Shaping a minibinder for a Ruficoccus DUF3253 protein

Let's begin with an arginine. It sits on a helix right after a tryptophan, offering a positive tip for salt bridges and a long stem for packing. It belongs to our target, a DUF3253 domain-containing protein from Ruficoccus, and we approach it with a 71-residue minibinder. Every structure and binding outcome you will meet is a computational prediction, not an experimental measurement.

Here is the target sequence, possibly one domain of the protein: MDEAKMRRVIFGVTRERGESGTACPSDAARKISPYKWRALMPQIIGAARRMAADGEIVMVQNGQPVDPATAKGAFRLRLPPGKF

And here is the starting binder: NVVSEEDLSDEELEQIDQDIMERLGMSQDEFDEAFQAVDIDPSKSLVGEVNGQEYVYVNDGGNVELKLLKQ

Modelled complex:
């Protein structure tokens, strides 16, 4: 699947949650494929992690920003400060 | 006693997810987070039921698979 498309959809669903909200990577997967989203999850999670490493989005766990290089487990996504 | 998830329709897969949410009292957001955890962590699993049979989501080889639990 196209990396640029995954990134646009991930950013879009995250932005829909607003400045103070968070989105799950599954929101992006469902946007791309409502019925086959489960199979897309590894790709979407990978793209979201790469976006966070590039500073385009913020990975969040337990309400706190986490480092995409070291964080383990499920995460949510938030807009970076000042990038609305 | 494990079968491939491709033996289930889209409707049956959604019923399993709904059953998981009902069993554990989860919202959709909570289920999504739990599913993501299975995708990332091989020690996690989720068990749901459809048509009187229980299935488990597990991470096998880096991918989430759905397997029939033998009773």
């Amino acid at each position: 699947m196209d990396e640029a498309k995954m990134r646009r959809v991930i950013f879009g669903v995250t932005r829909e949650r607003g400045e103070s909200g968070t989105a799950c990577p599954s929101d992006a997967a469902r946007k791309i494929s409502p019925y086959k989203w489960r199979a897309l999850m590894p790709q979407i999670i990978g793209a979201a992690r790469r976006m966070a490493a590039d500073g385009e989005i913020v990975m969040v766990q337990n309400g706190q920003p986490v480092d995409p290089a070291t964080a383990k487990g499920a995460f949510r996504l938030r807009l970076p400060p000042g990038k609305f | 006693n494990v079968v491939s998830e491709e033996d289930l329709s889209d409707e049956e897969l959604e019923q399993i997810d709904q059953d998981i949410m009902e069993r554990l009292g989860m919202s959709q957001d909570e289920f999504d987070e739990a599913f993501q955890a299975v995708d990332i962590d091989p020690s996690k699993s989720l068990v749901g039921e459809v048509n009187g049979q229980e299935y488990v989501y597990v991470n096998d080889g880096g991918n989430v698979e759905l397997k029939l639990l033998k009773q």

Our arginine is the target's Arg38. At the outset it meets Glu14 and Asp17 from the binder's first helix, Phe35 from its second helix and Tyr57 from its second strand. That second helix also runs past the target's Ser26, Arg30, Trp37, Met41 and Ile45. Each trial mutates the best binder so far, which I call the baseline, and is compared with it.

In trial 1, the pairing of p.Asp39Ala and p.Ser43Thr is likely, relative to the starting design, beneficial for binding. The binder's Asp39, on the second helix, lay against the target's Pro42 and Ile45, while alanine only grazes Ile45. Nearby, the binder's Ile40 picks up the target's Phe75. Loop position 43 makes no lasting contact with either side chain. Taking a charge off a nonpolar patch is a plausible explanation, although we cannot separate the two mutations. Both enter the baseline.

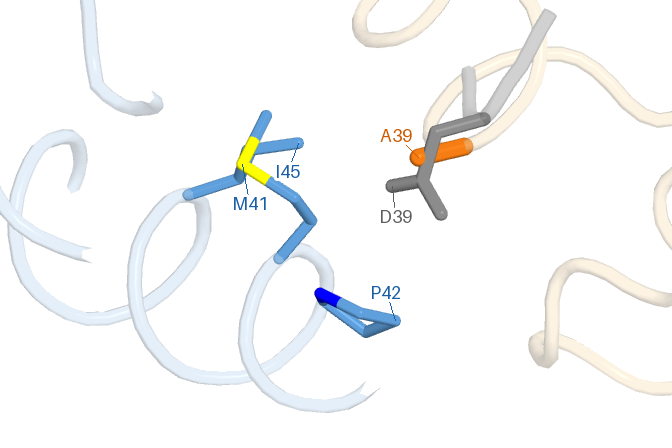
The p.Asp39Ala site beside the target's Met41, Pro42 and Ile45, with the old side chain gray, the new one orange and target residues blue. Only one of the repeated predictions is pictured each time, with dashes for its possible hydrogen bonds; the text goes by what most predictions agree on, which may be fewer bonds.

Trial 2 modifies the binder through p.Phe35Leu, and its predicted affinity rises. Phenylalanine rested against the target's Trp37, Arg38 and Met41. Leucine keeps Trp37 and Arg38 but lets go of Met41, while the binder's Ala39 and Val64 both settle against the target's Pro42. My inference is that a smaller, still hydrophobic side chain lets its neighbours seat better. Here the credit belongs to a single mutation, and we carry it forward.

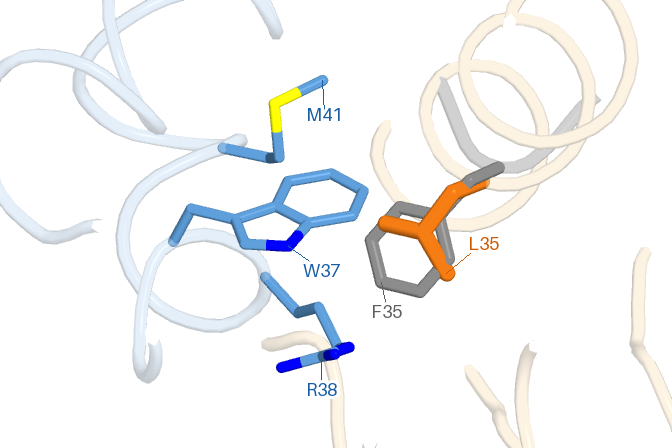
The p.Phe35Leu site with the target's Trp37, Arg38 and Met41.

Trial 3 combines p.Glu14Asp and p.Asp17Pro, and this variant's affinity probably sinks far below the baseline. Both original residues formed salt bridges with the target's Arg38. The variant cannot be placed reliably on the target, so we have no new contacts to read. Chemically, one acid is shortened and the other replaced by proline, which has no backbone amide hydrogen and may disrupt the first helix. We keep the baseline.

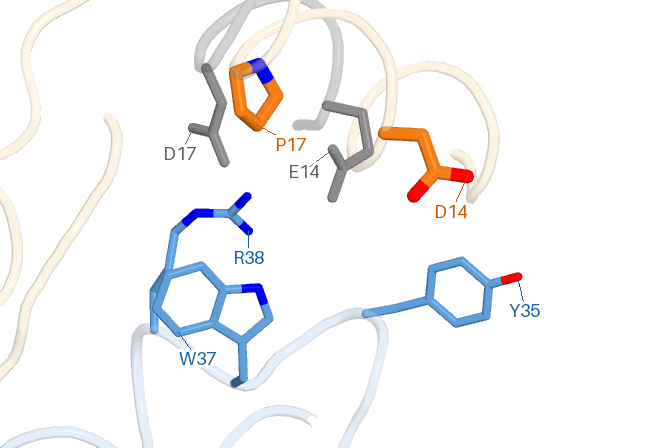
The p.Glu14Asp and p.Asp17Pro sites with the target's Tyr35, Trp37 and Arg38.

Should we make p.Leu13Ile and p.Tyr57Lys, as in trial 4, recognition of the target is expected to deteriorate sharply. The binder's Leu13 brushed the target's Tyr35, Lys36 and Arg38, whereas isoleucine leans on Arg38. Tyr57 both packed against that arginine and hydrogen-bonded to it. Lysine instead puts one positive charge beside another, and the binder's Glu5 loses its contact with Arg38 too. Repulsion is the natural suspect, though the isoleucine may contribute. Neither mutation is kept.

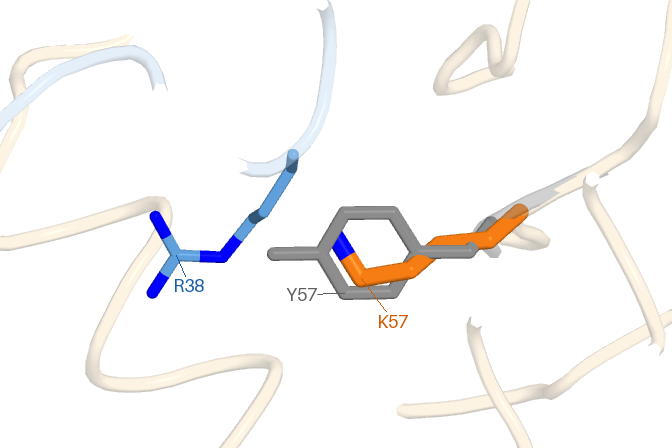
The p.Tyr57Lys site beside the target's Arg38.

The trial 5 pair, p.Leu8Lys and p.Ile40Trp, is likely very detrimental to binding. The binder's Leu8, in a loop, lightly touched the target's Lys36, and lysine makes no stable contact. At position 40, tryptophan keeps the target's Ile45 and trades Gly73 for Arg49 and Phe75. Elsewhere, the binder's Tyr57 loses its hydrogen bond to Arg38, and its Val64 shifts from Pro42 to Arg38. The bulky ring may be nudging the whole binder out of position. The baseline stands.

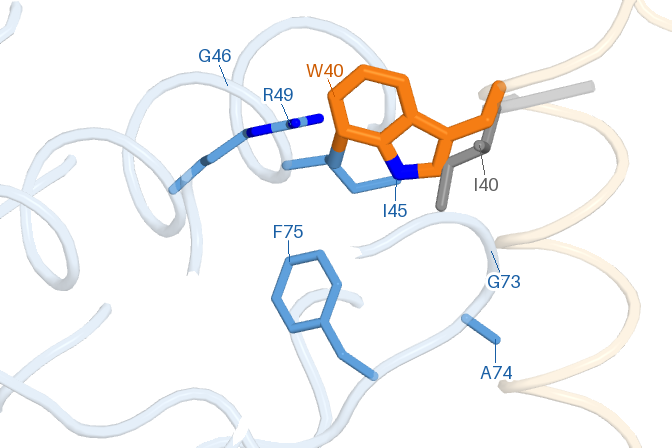
The p.Ile40Trp site with target residues including Ile45, Arg49, Gly73 and Phe75.

In trial 6 the binder is altered through p.Leu13Tyr and p.Asp17Ser, and its computed affinity falls steeply. Tyrosine presses on the target's Lys36 and Arg38 where leucine only skimmed them. Serine still touches Arg38 but cannot make the salt bridge that aspartate did. The binder also loses the Tyr57 hydrogen bond and the contact between its Phe31 and the target's Trp37. Added packing apparently fails to repay those losses, and we set both mutations aside.

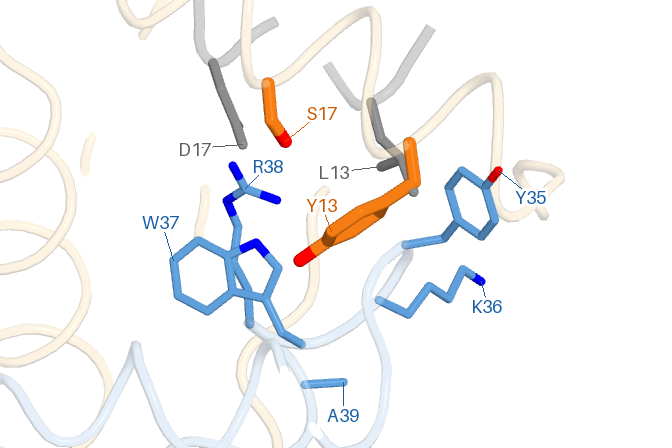
The p.Leu13Tyr and p.Asp17Ser sites with the target's Tyr35, Lys36, Trp37, Arg38 and Ala39.

The trial 7 variant, p.Gly25Glu, probably has an affinity below that of the baseline. This binder loop position has no persistent target contact before or after. The binder's Glu5 slips off Arg38, but the contacts do not really explain the result. Glycine may allow a turn between the helices that glutamate finds awkward. The glycine stays.

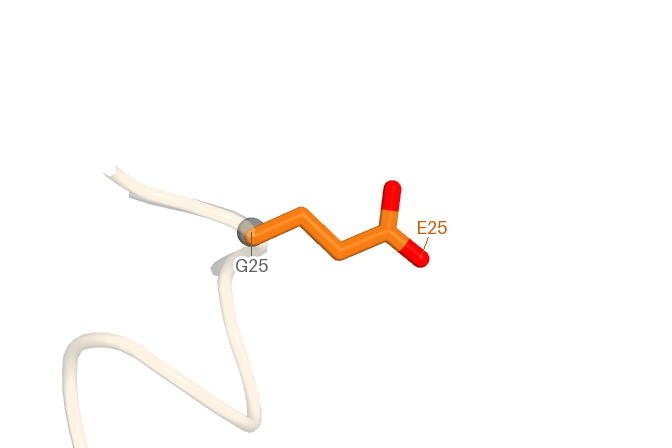
The p.Gly25Glu site, with no target residue near enough to be drawn.

If p.Gln36Phe and p.Ile40Leu are made together, as in trial 8, predicted recognition deteriorates greatly. The binder's Gln36 nestles among the target's Pro25, Met41, Ile45 and Ala74 and hydrogen-bonds to the backbone of Phe75. Phenylalanine touches all of these but cannot form that bond, while Leu40 keeps isoleucine's contacts with Ile45 and Gly73. New salt bridges appear elsewhere, yet the binder's Glu14 and Tyr57 lose their polar links to Arg38. This greasy-looking pocket may need a polar partner for its backbone. We leave the baseline alone.

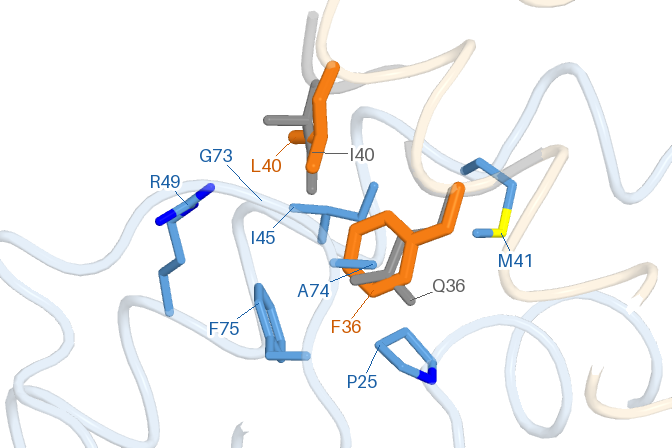
The p.Gln36Phe and p.Ile40Leu sites with target residues including Pro25, Met41, Ile45, Gly73, Ala74 and Phe75.

In trial 9, p.Asp32Glu is likely, compared with the baseline, highly detrimental to binding. The binder's Asp32, on the second helix, hydrogen-bonds to the target's Ser26 and forms a salt bridge with Arg30, close to the negatively charged Asp27. Glutamate preserves all of this and adds packing against Arg30 and Trp37, so the contacts alone offer no explanation. Perhaps the extra methylene strains a closely fitted polar network. We retain aspartate.

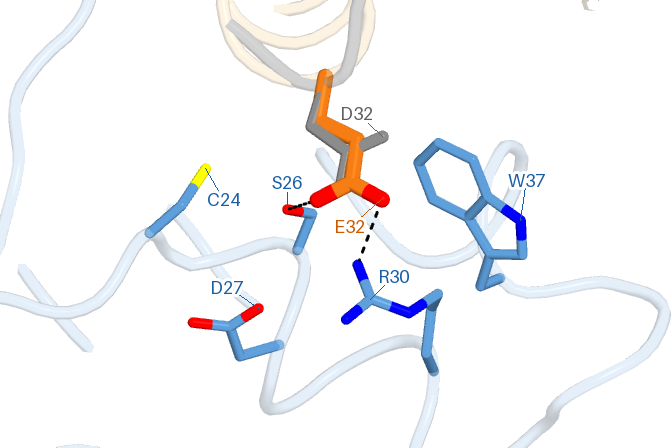
The p.Asp32Glu site with the target's Cys24, Ser26, Asp27, Arg30 and Trp37.

Trial 10 changes the binder through p.Asp17Glu and p.Phe31Trp, and modelled affinity drops a long way. Glutamate maintains the salt bridge with the target's Arg38, but the binder's Glu5 packing and Tyr57 hydrogen bond there disappear. Tryptophan loses the contact that Phe31 had with the target's Trp37. Either enlargement could be responsible, and neither goes forward.

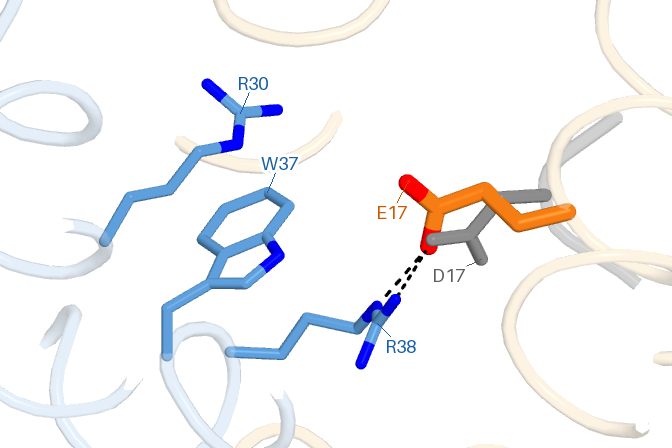
The p.Asp17Glu site with the target's Arg30, Trp37 and Arg38.

With p.Gln36Lys, in trial 11, the variant's affinity probably lies far beneath the baseline. Glutamine supplied both packing and the hydrogen bond to the target's Phe75 backbone, and with lysine no trustworthy bound arrangement emerges. Lysine can donate hydrogen bonds, but it is longer and would bring a charge into largely nonpolar surroundings. A neutral amide seems a better match, and the baseline keeps it.

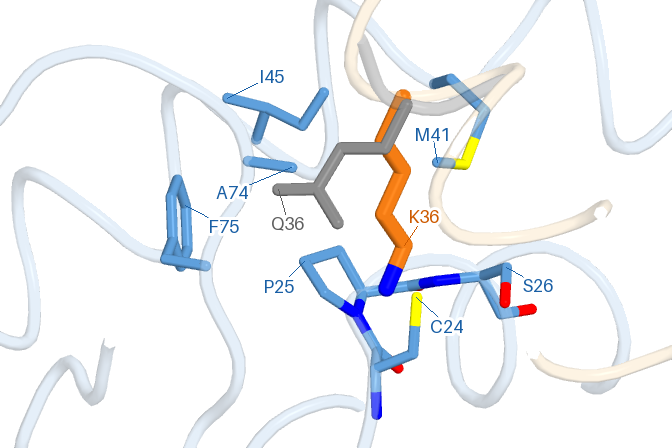
The p.Gln36Lys variant laid onto the earlier design's pose, with target residues including Pro25, Met41, Ile45, Ala74 and Phe75.

Should we introduce p.Asp17Glu with p.Ile40Gln, as in trial 12, recognition is predicted to worsen considerably. Glu17 again bridges to the target's Arg38, while the binder's Glu14 loses its own bridge. Gln40 holds isoleucine's contact with the target's Ile45 and adds hydrogen bonds to Arg49 and the Gly73 backbone, but the binder's Gln36 comes away from Met41. New hydrogen bonds need not pay off, since polar groups must shed water to form them. We cannot divide the blame, and we keep neither mutation.

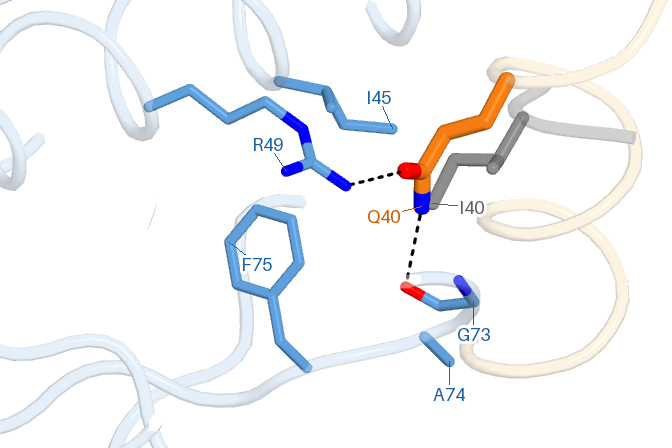
The p.Ile40Gln site with the target's Ile45, Arg49, Gly73, Ala74 and Phe75.

Trial 13 brings p.Asp10Asn and p.Asp19Ser, a pair likely to benefit binding. On the first helix, asparagine keeps aspartate's packing against the target's Tyr35 but gives up the salt bridge with Lys36. Position 19 has no regular target contact either way. The contacts do not account for the gain, though removing two negative charges might ease repulsion within this very acidic binder. Both join the baseline.

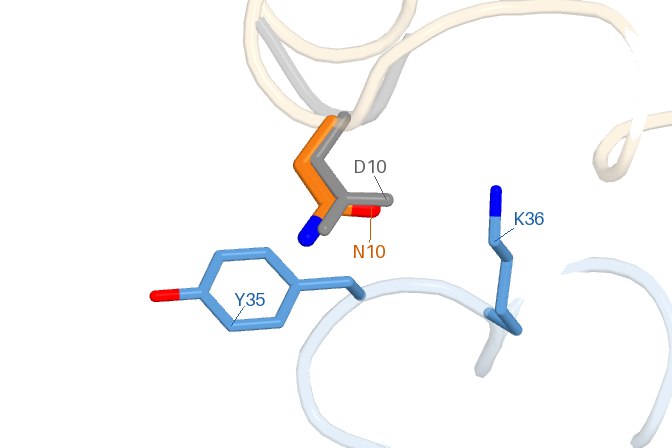
The p.Asp10Asn site with the target's Tyr35 and Lys36.

It is through p.Asn10Asp and p.Asp17Glu that trial 14 alters this new baseline, and expected affinity falls sharply. Asp10 restores the salt bridge with the target's Lys36, and Glu17 keeps the one with Arg38. However, the binder's Leu13 moves from Lys36 to Arg38, and its Glu33 loses a bridge to the target's Arg76. Glu17 has now accompanied a large predicted loss with three different partners, which suggests, without isolating it, that the acid's length matters. The baseline is unchanged.

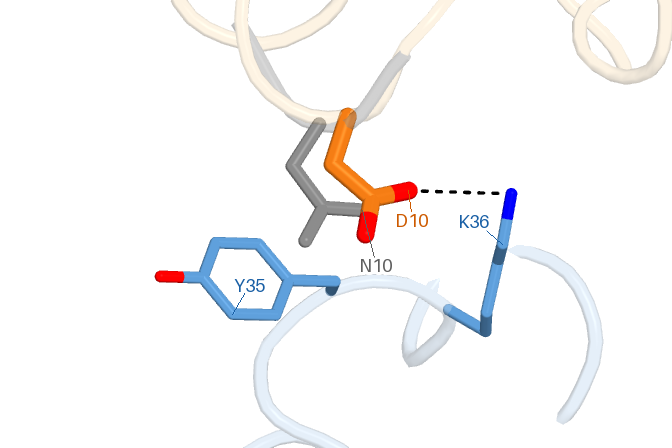
The p.Asn10Asp site with the target's Tyr35 and Lys36.

In trial 15, the affinity of the variant with p.Glu14Asp and p.Val58Ala probably slips below the baseline. By now the binder's Glu14 only just reaches the target's Arg38, and aspartate actually makes a salt bridge there, while the binder's Leu13 loses touch with Lys36. Position 58, on the second strand, stays clear of the target, so trimming it might cost the binder internal support. That is conjecture, and we adopt neither mutation.

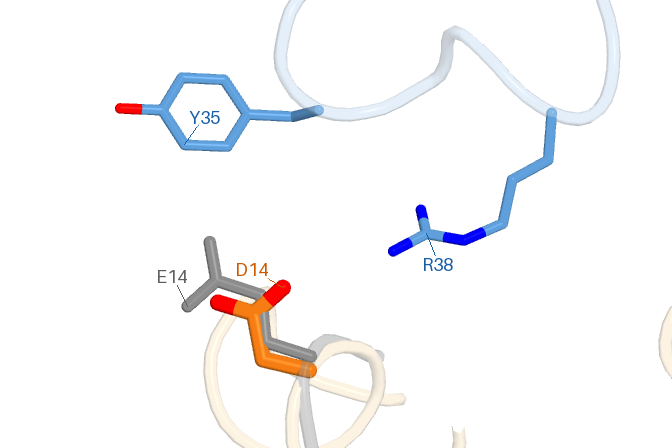
The p.Glu14Asp site with the target's Tyr35 and Arg38.

Should p.Gln36Phe be paired with p.Val64Asn, as in trial 16, recognition is expected to decline. Phenylalanine again fills the pocket while forfeiting the hydrogen bond to the target's Phe75 backbone. On the third strand, Asn64 keeps valine's contact with the target's Pro42 and adds Ile45. The binder's Glu5 gains a hydrogen bond to the backbone of the target's Ala39, but the binder's own Ala39 leaves Pro42. The result fits a preference for glutamine at 36, though a polar residue on that nonpolar patch may also cost something. Neither is kept.

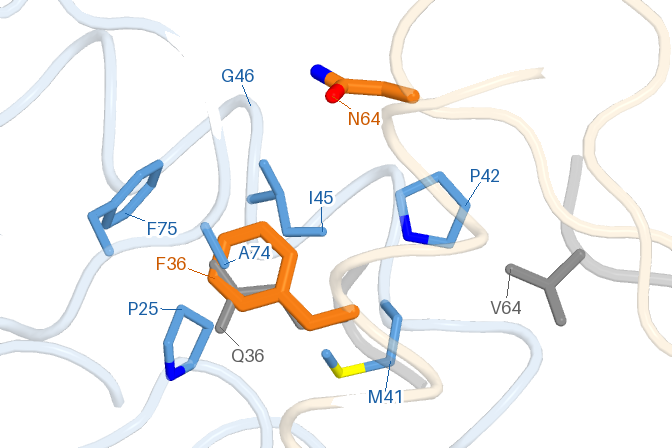
The p.Gln36Phe and p.Val64Asn sites with target residues including Pro25, Met41, Pro42, Ile45, Ala74 and Phe75.

The best design overall is therefore the one from trial 13, carrying p.Asp10Asn, p.Asp19Ser, p.Phe35Leu, p.Asp39Ala and p.Ser43Thr. It is predicted to bind far better than the start, with a confidently modelled interface.

Its sequence is: NVVSEEDLSNEELEQIDQSIMERLGMSQDEFDEALQAVAIDPTKSLVGEVNGQEYVYVNDGGNVELKLLKQ

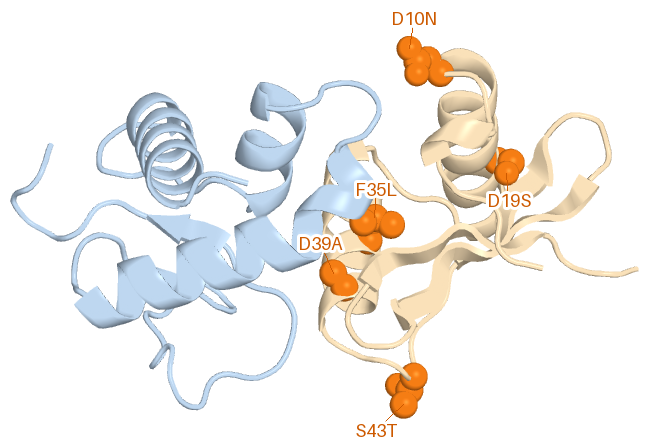
The whole final complex, with the target pale blue, the binder pale orange and the side chains that differ from the start as orange spheres.

So what does this target want? Single mutations give the clearest lessons, most of them on the binder's second helix. The predictions favor a short acid at 32 for the target's Ser26 and Arg30, leucine over phenylalanine at 35 against Trp37 and Arg38, and glutamine at 36 to pack in the pocket and bond to the Phe75 backbone. They also favor glycine over glutamate in the binder's loop at 25.

With less certainty, because the mutations came in pairs, they favor meeting the target's Arg38 with Asp17 and Tyr57, and its Trp37 with Phe31. Along the target's Pro42 and Ile45, they lean toward the modest nonpolar side chains of Ala39, Ile40 and Val64, and beside its Tyr35 a neutral Asn10 serves. They discourage a positive charge next to Arg38 or in the glutamine's pocket, proline in the first helix, longer acids at 17 and 32, and tryptophan at 31 or 40. Across these models, a well-fitted side chain is a better guide than an added contact.